Client: How does this starting minibinder sit on its target, a STAS-like domain-containing protein from Clostridioides difficile?

Target: MWKIFRNKTIRKKIRTDIINSIKKGEKVIFDFNGVSIISNSFADECFGKILEEMELQTLVNNTEFKDTNDNIRIIIKSVLRKY

Starting design: SKTVYLDLVVEREDAAGNIVIFVIQVEFDLDTGEARFVANPNSGILTFTDESGDVVLVAKVNKDGDIELFEASDPSDRVTITKDELREIALEEQ

Modelled complex:
């Protein structure tokens, strides 16, 4: 089943889907294949703001970040550290 | 030219039942309506592989300028983002 998220208002929908999946005990995989860079704003809206609703350890234990380059890992760590 | 860079976020369930979230980065020209994949700008095709190296997902720009995403094992299982939808997204990201 496919969902495509196309703008800023839909980024809250992505967070909601991630949170609901984790609550159901499902693993969420973030695949960065072919992605060289993301903005801090994108990373905060999709991943950082999840930490307003759950503990970091819960997020880390139920997610996987695949095919990240060093820049993406730095941005994600920076965004998650703010919480 | 008026080029806008888009992050298209795609959610898919894999064969194991995991929720997989992809980002497809697209360069969209507001004047011509042409879309190109940032990861492969000279090709209208982007592929995603599993851990075995098998292609599981294909993204392509069709002749109408739409982006099609489909399962490699079942190409009828697909979703299309039209050129008009891409333009709308691009204007919102401005």
């Amino acid at each position: 089943m496919w969902k495509i998220f196309r703008n800023k208002t839909i980024r809250k929908k992505i967070r909601t889907d991630i949170i609901n999946s984790i609550k159901k005990g499902e693993k969420v995989i973030f695949d960065f294949n072919g992605v060289s860079i993301i903005s801090n704003s994108f990373a905060d809206e999709c991943f950082g703001k999840i930490l307003e609703e759950m503990e970091l350890q819960t997020l880390v234990n139920n997610t996987e970040f695949k095919d990240t380059n060093d820049n993406i890992r730095i941005i994600i760590k920076s965004v998650l550290r703010k919480y | 030219s008026k080029t806008v860079y888009l992050d298209l976020v795609v959610e898919r369930e894999d064969a194991a039942g995991n929720i997989v979230i992809f980002v497809i980065q697209v360069e969209f020209d507001l004047d011509t309506g042409e879309a190109r994949f940032v990861a492969n700008p000279n090709s209208g095709i982007l592929t995603f592989t599993d851990e075995s190296g098998d292609v599981v997902l294909v993204a392509k720009v069709n002749k109408d300028g739409d982006i099609e995403l489909f399962e490699a094992s079942d190409p009828s299982d697909r979703v299309t983002i039209t050129k008009d939808e891409l333009r709308e997204i691009a204007l919102e990201e401005q």

Consultant: The structures and binding outcomes here are all predicted, not measured. Binder strand 2 pairs with the target's backbone along K27, I29 and D31, while strand 1 pairs with target K3 and F5. Binder V9, I21 and V23 cover a hydrophobic patch comprising target I14, I18, F30, V35 and F42, and later strands gather around target W2 and I4.

Client: Is the interaction likely to be reinforced by D to S at position 7 with D to W at position 77?

Consultant: No, it is predicted to be undermined, so the start remains the running best. Binder S7 gains contact with target F42, but W77 loses the hydrogen bond that D77 makes to target W2. Either substitution could be responsible.

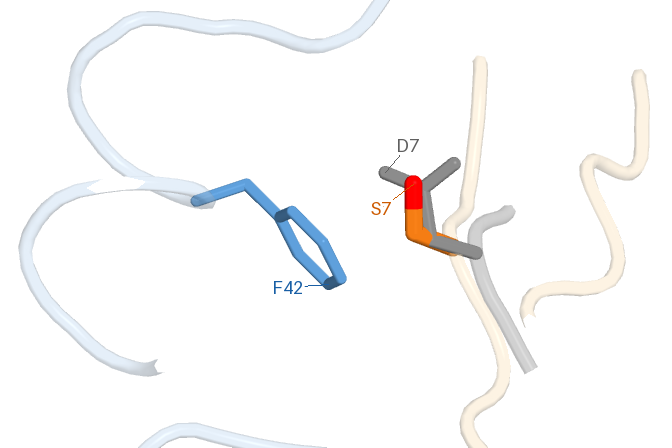
D to S at position 7 near target F42, with the old side chain gray, the new one orange and target residues blue. Dashes in these pictures mark polar contacts in a single prediction; the text goes by what most predictions agree on, which may be fewer bonds.

Client: Briefly: E to R at position 13, and binding?

Consultant: It improves predicted binding, and this candidate becomes the running best. The glutamate only grazes target M1, whereas arginine forms a salt bridge with target E26. That pairing of opposite charges probably explains the gain.

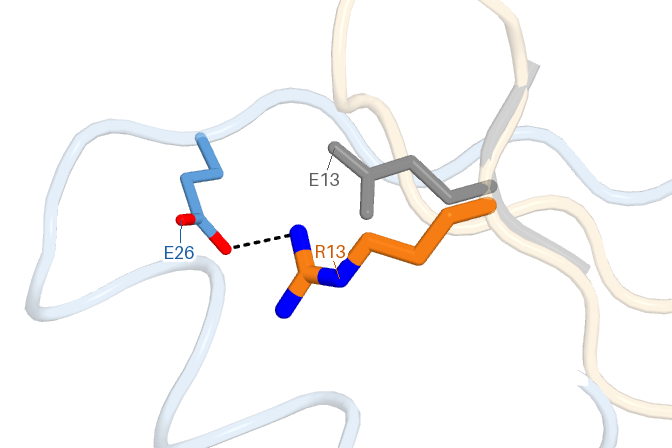
E to R at position 13, with target E26.

Client: Against the running best, does Q to E at position 25 with A to L at position 39 improve binding?

Consultant: No, predicted binding declines sharply. Beforehand, binder Q25 hydrogen-bonds to the backbone of target I37, and binder A39 rests against target G34. Afterwards, the binder cannot be placed reliably. Losing an amide donor or crowding a snug spot might hurt, but both are guesses.

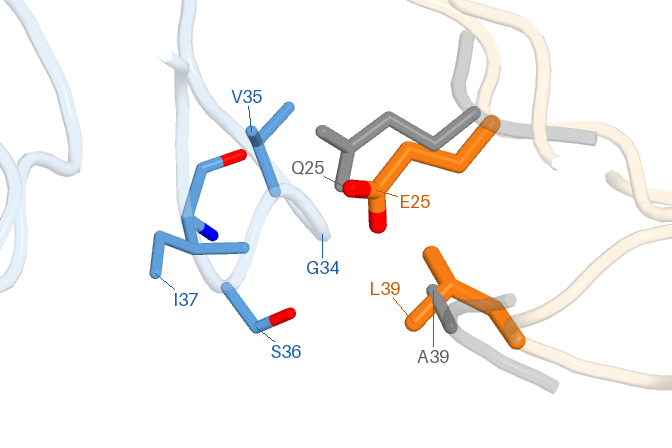
Q to E at position 25 and A to L at position 39, with target G34 through I37.

Client: Do D to N at position 7 and I to L at position 19 make the binder stick better?

Consultant: Yes, modelled binding improves, and both carry forward. Binder L19 keeps the backbone pairing and adds packing against target D17, I18, S21 and V28, suggesting that leucine's shape fits better. Binder position 7 loses its charge and still touches target F42. This candidate cannot separate their contributions.

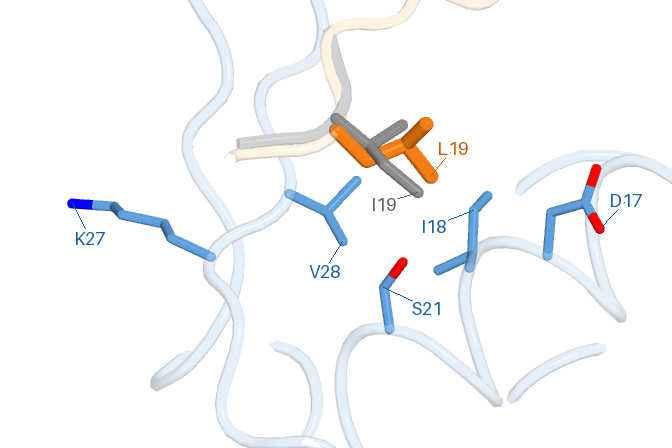
I to L at position 19, with target D17, I18, S21, K27 and V28.

Client: Is R to I at position 78 likely to reinforce the interaction?

Consultant: No, the prediction leaves it about as is, and R78 stays. The arginine only brushes target W2 and isoleucine makes no lasting contact, so little seems at stake.

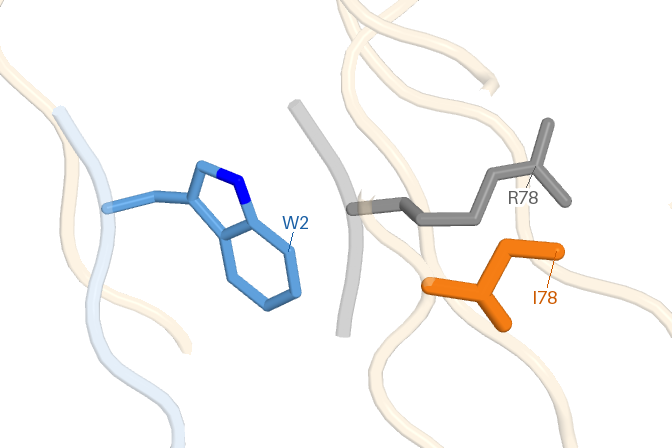
R to I at position 78, with target W2.

Client: In short, what does Q to K at position 25 do to binding?

Consultant: It impairs predicted binding, so Q25 stays. Glutamine lies against target V35 and hydrogen-bonds to the backbone of I37, which lysine hardly reaches. A neutral amide seems to suit this target loop better than a long, charged side chain.

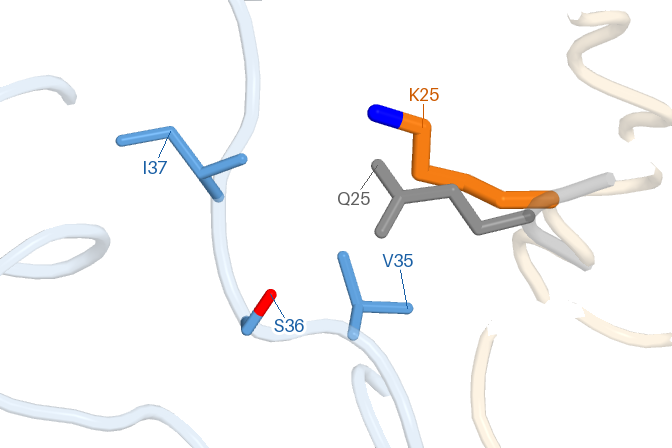
Q to K at position 25, with target V35, S36 and I37.

Client: Does the candidate with L to T at position 8 bind better than the running best?

Consultant: Yes, computed binding improves, and T8 is kept. Leucine scarcely meets target F5, while threonine hydrogen-bonds to its backbone. Binder N7 also gains contacts with target R11, I37 and I38, as binder Q25 loses its bond to I37. The benefit may come from this wider rearrangement.

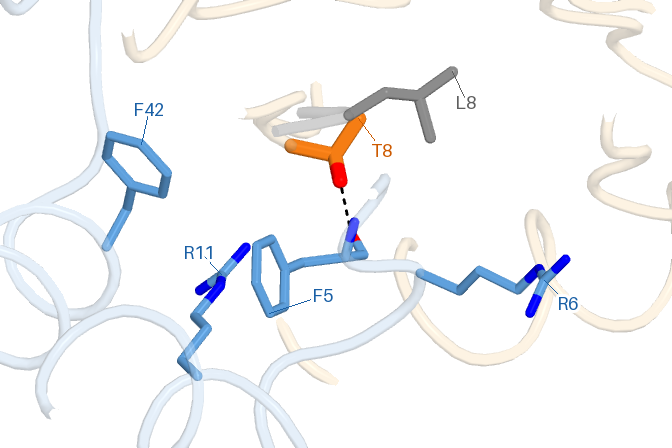
L to T at position 8, with target F5, R6, R11 and F42.

Client: Does the binder stick better with E to P at position 11, A to S at position 16 and L to F at position 69?

Consultant: Yes, it is predicted to, and all three join the running best. Binder P11 settles against target I14, giving up the glutamate's bonds to target K3 but also removing a negative charge near target D17. Binder position 16 stays out of contact, F69 loses leucine's packing on target W2 and I4, and strand 1 loses its hydrogen bonds to target F5. Less repulsion and new packing may outweigh those losses, though no substitution is isolated.

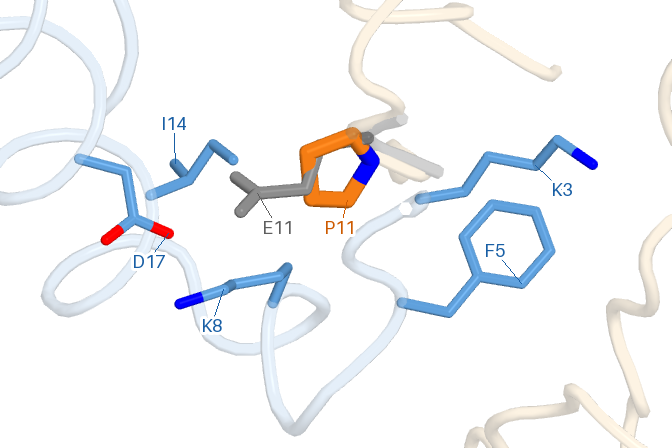
E to P at position 11, with target K3, F5, K8, I14 and D17.

Client: Is the interaction likely to be reinforced by I to W at position 21, L to G at position 57 and E to D at position 92?

Consultant: No, it is predicted to be severely undermined, and none is kept. Binder W21 retains isoleucine's contacts and adds target D17, but binder P11, R13 and L19 each lose a contact, perhaps through crowding. The shorter D92 loses the salt bridge to target R11. Binder G57 just grazes target W2 and might destabilize its own strand. Any of them could contribute.

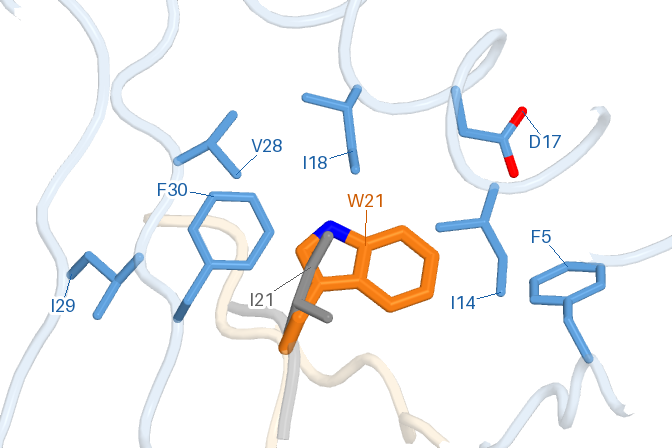
I to W at position 21, with target residues including I14, D17, I18 and F30.

Client: Briefly: L to D at position 19?

Consultant: It impairs modelled binding, so L19 stays. Aspartate keeps the backbone pairing and hydrogen-bonds to target S21, but binder R13 loses its own bond there. It also gives up packing on target D17 and I18 and sits near the negative target E26, probably a poor trade.

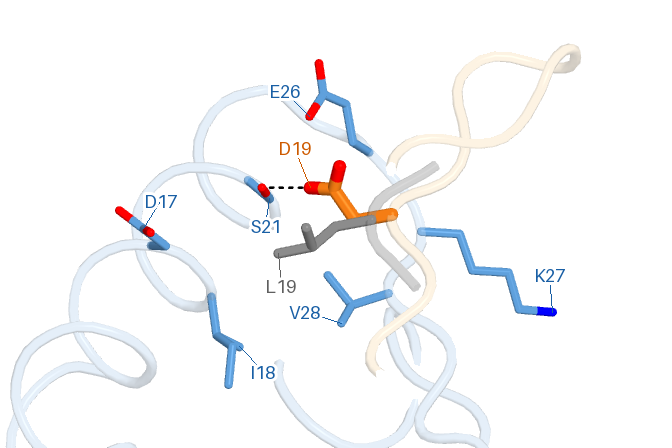
L to D at position 19, with target residues including D17, I18, S21 and E26.

Client: Compared with the running best, does E to K at position 71 improve binding?

Consultant: No, predicted binding is on a par, and E71 stays. Glutamate has no stable target contact, while lysine leans on target W2, apparently to little effect.

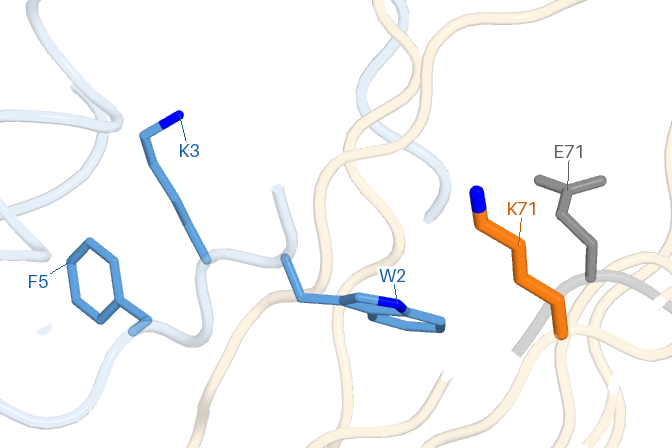
E to K at position 71, with target W2, K3 and F5.

Client: In your view, does N to D at position 7 make the binder stick better?

Consultant: No, computed binding is far worse, so N7 stays. Asparagine hydrogen-bonds to the backbone of target I37 and S39 and nestles against I38 and F42. Aspartate still engages S39 and F42 but loses I37 and I38, and the binder shifts. Its side chain cannot donate a hydrogen bond, which may be what this pose needs.

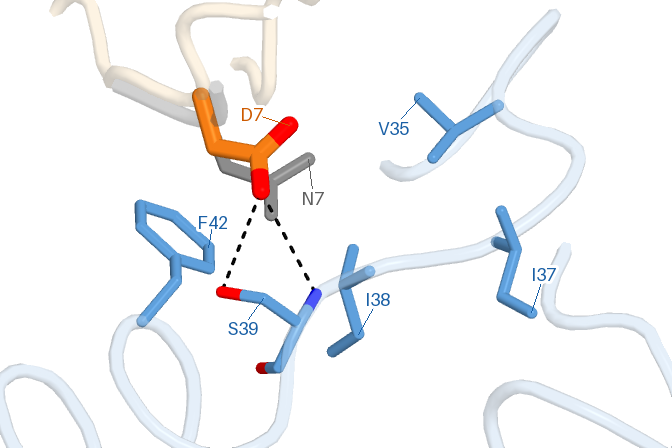
N to D at position 7, with target V35, I37, I38, S39 and F42.

Client: Are R to Q at position 13, S to T at position 73 and E to Q at position 92 likely to reinforce the interaction?

Consultant: No, it is expected to stay much as it is, and the running best stands. Binder Q13 loses arginine's bonds to target S21 and E26, Q92 loses the bridge to target R11, and position 73 remains out of contact. The contacts do not explain why this costs so little.

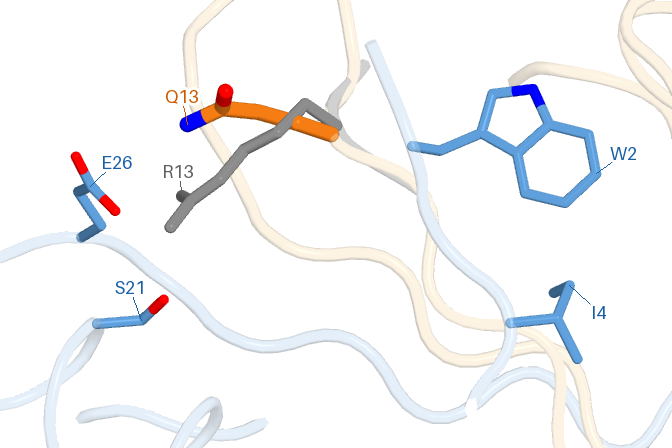
R to Q at position 13, with target W2, I4, S21 and E26.

Client: Briefly: E to A at position 93, and binding?

Consultant: No clear predicted effect, and E93 stays. Alanine gives up a salt bridge to target R11 and hydrogen bonds to target S39 and S41. Binder T8 and V9 regain hydrogen bonds to target F5, which may compensate.

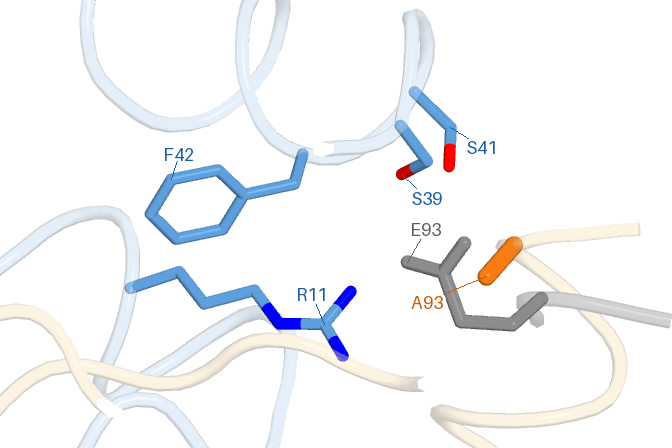
E to A at position 93, with target R11, S39, S41 and F42.

Client: Does the candidate with E to L at position 71 improve on the running best?

Consultant: No, predicted binding declines, so it is dropped. Neither side chain holds a steady contact with the target, leaving the decline unexplained.

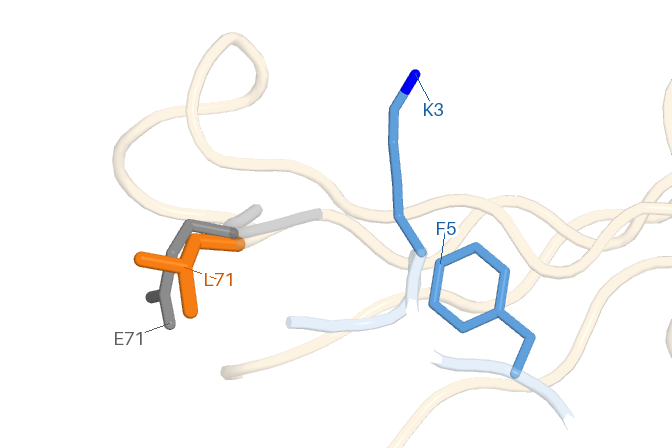
E to L at position 71, with target K3 and F5.

Client: Do V to L at position 20 and E to S at position 93 make the binder stick better?

Consultant: No, modelled binding worsens, and neither is kept. Binder L20 touches target I29 just as valine does, while S93 loses glutamate's bonds to target R11, S39 and S41. Since alanine is tolerated there, those losses alone are an unconvincing cause, and either substitution may matter.

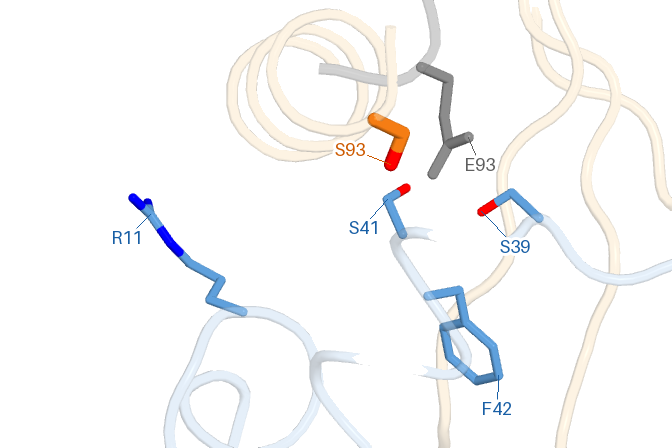
E to S at position 93, with target R11, S39, S41 and F42.

Client: Which design is best overall?

Consultant: The one carrying N7, T8, P11, R13, S16, L19 and F69. It is predicted to bind far better than the start, with a confidently modelled interface.

Final design: SKTVYLNTVVPRRDASGNLVIFVIQVEFDLDTGEARFVANPNSGILTFTDESGDVVLVAKVNKDGDIEFFEASDPSDRVTITKDELREIALEEQ

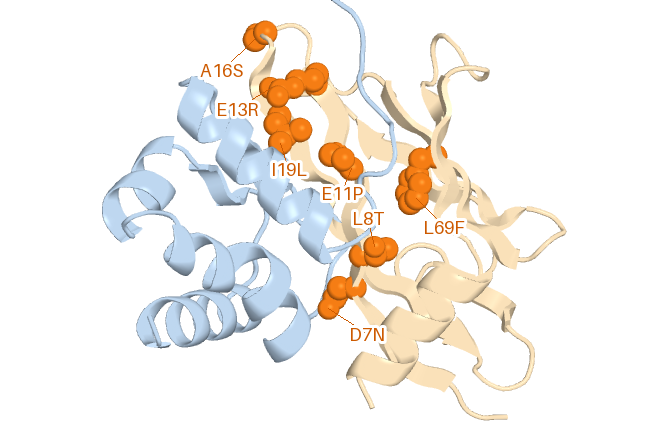
The final complex, with the target pale blue, the binder pale orange and side chains that differ from the start as orange spheres.

Client: What does this target want from a binder?

Consultant: The predictions favor a strand paired along target K27 to D31, with hydrophobic binder residues V9, P11, L19, I21 and V23 covering the patch around target I14, I18 and F42. Beside the target loop from S36 to S39, they favor neutral amides at binder positions 7 and 25. Threonine at 8 and arginine at 13 each help when introduced, although the salt bridges from binder positions 13, 92 and 93 can be lost in some candidates at little cost.

They disfavor aspartate at binder positions 7 and 19, lysine at 25 and leucine at 71. Glutamate at 25 and extra bulk at 21 or 39 also deserve caution, though that evidence comes only from combined substitutions.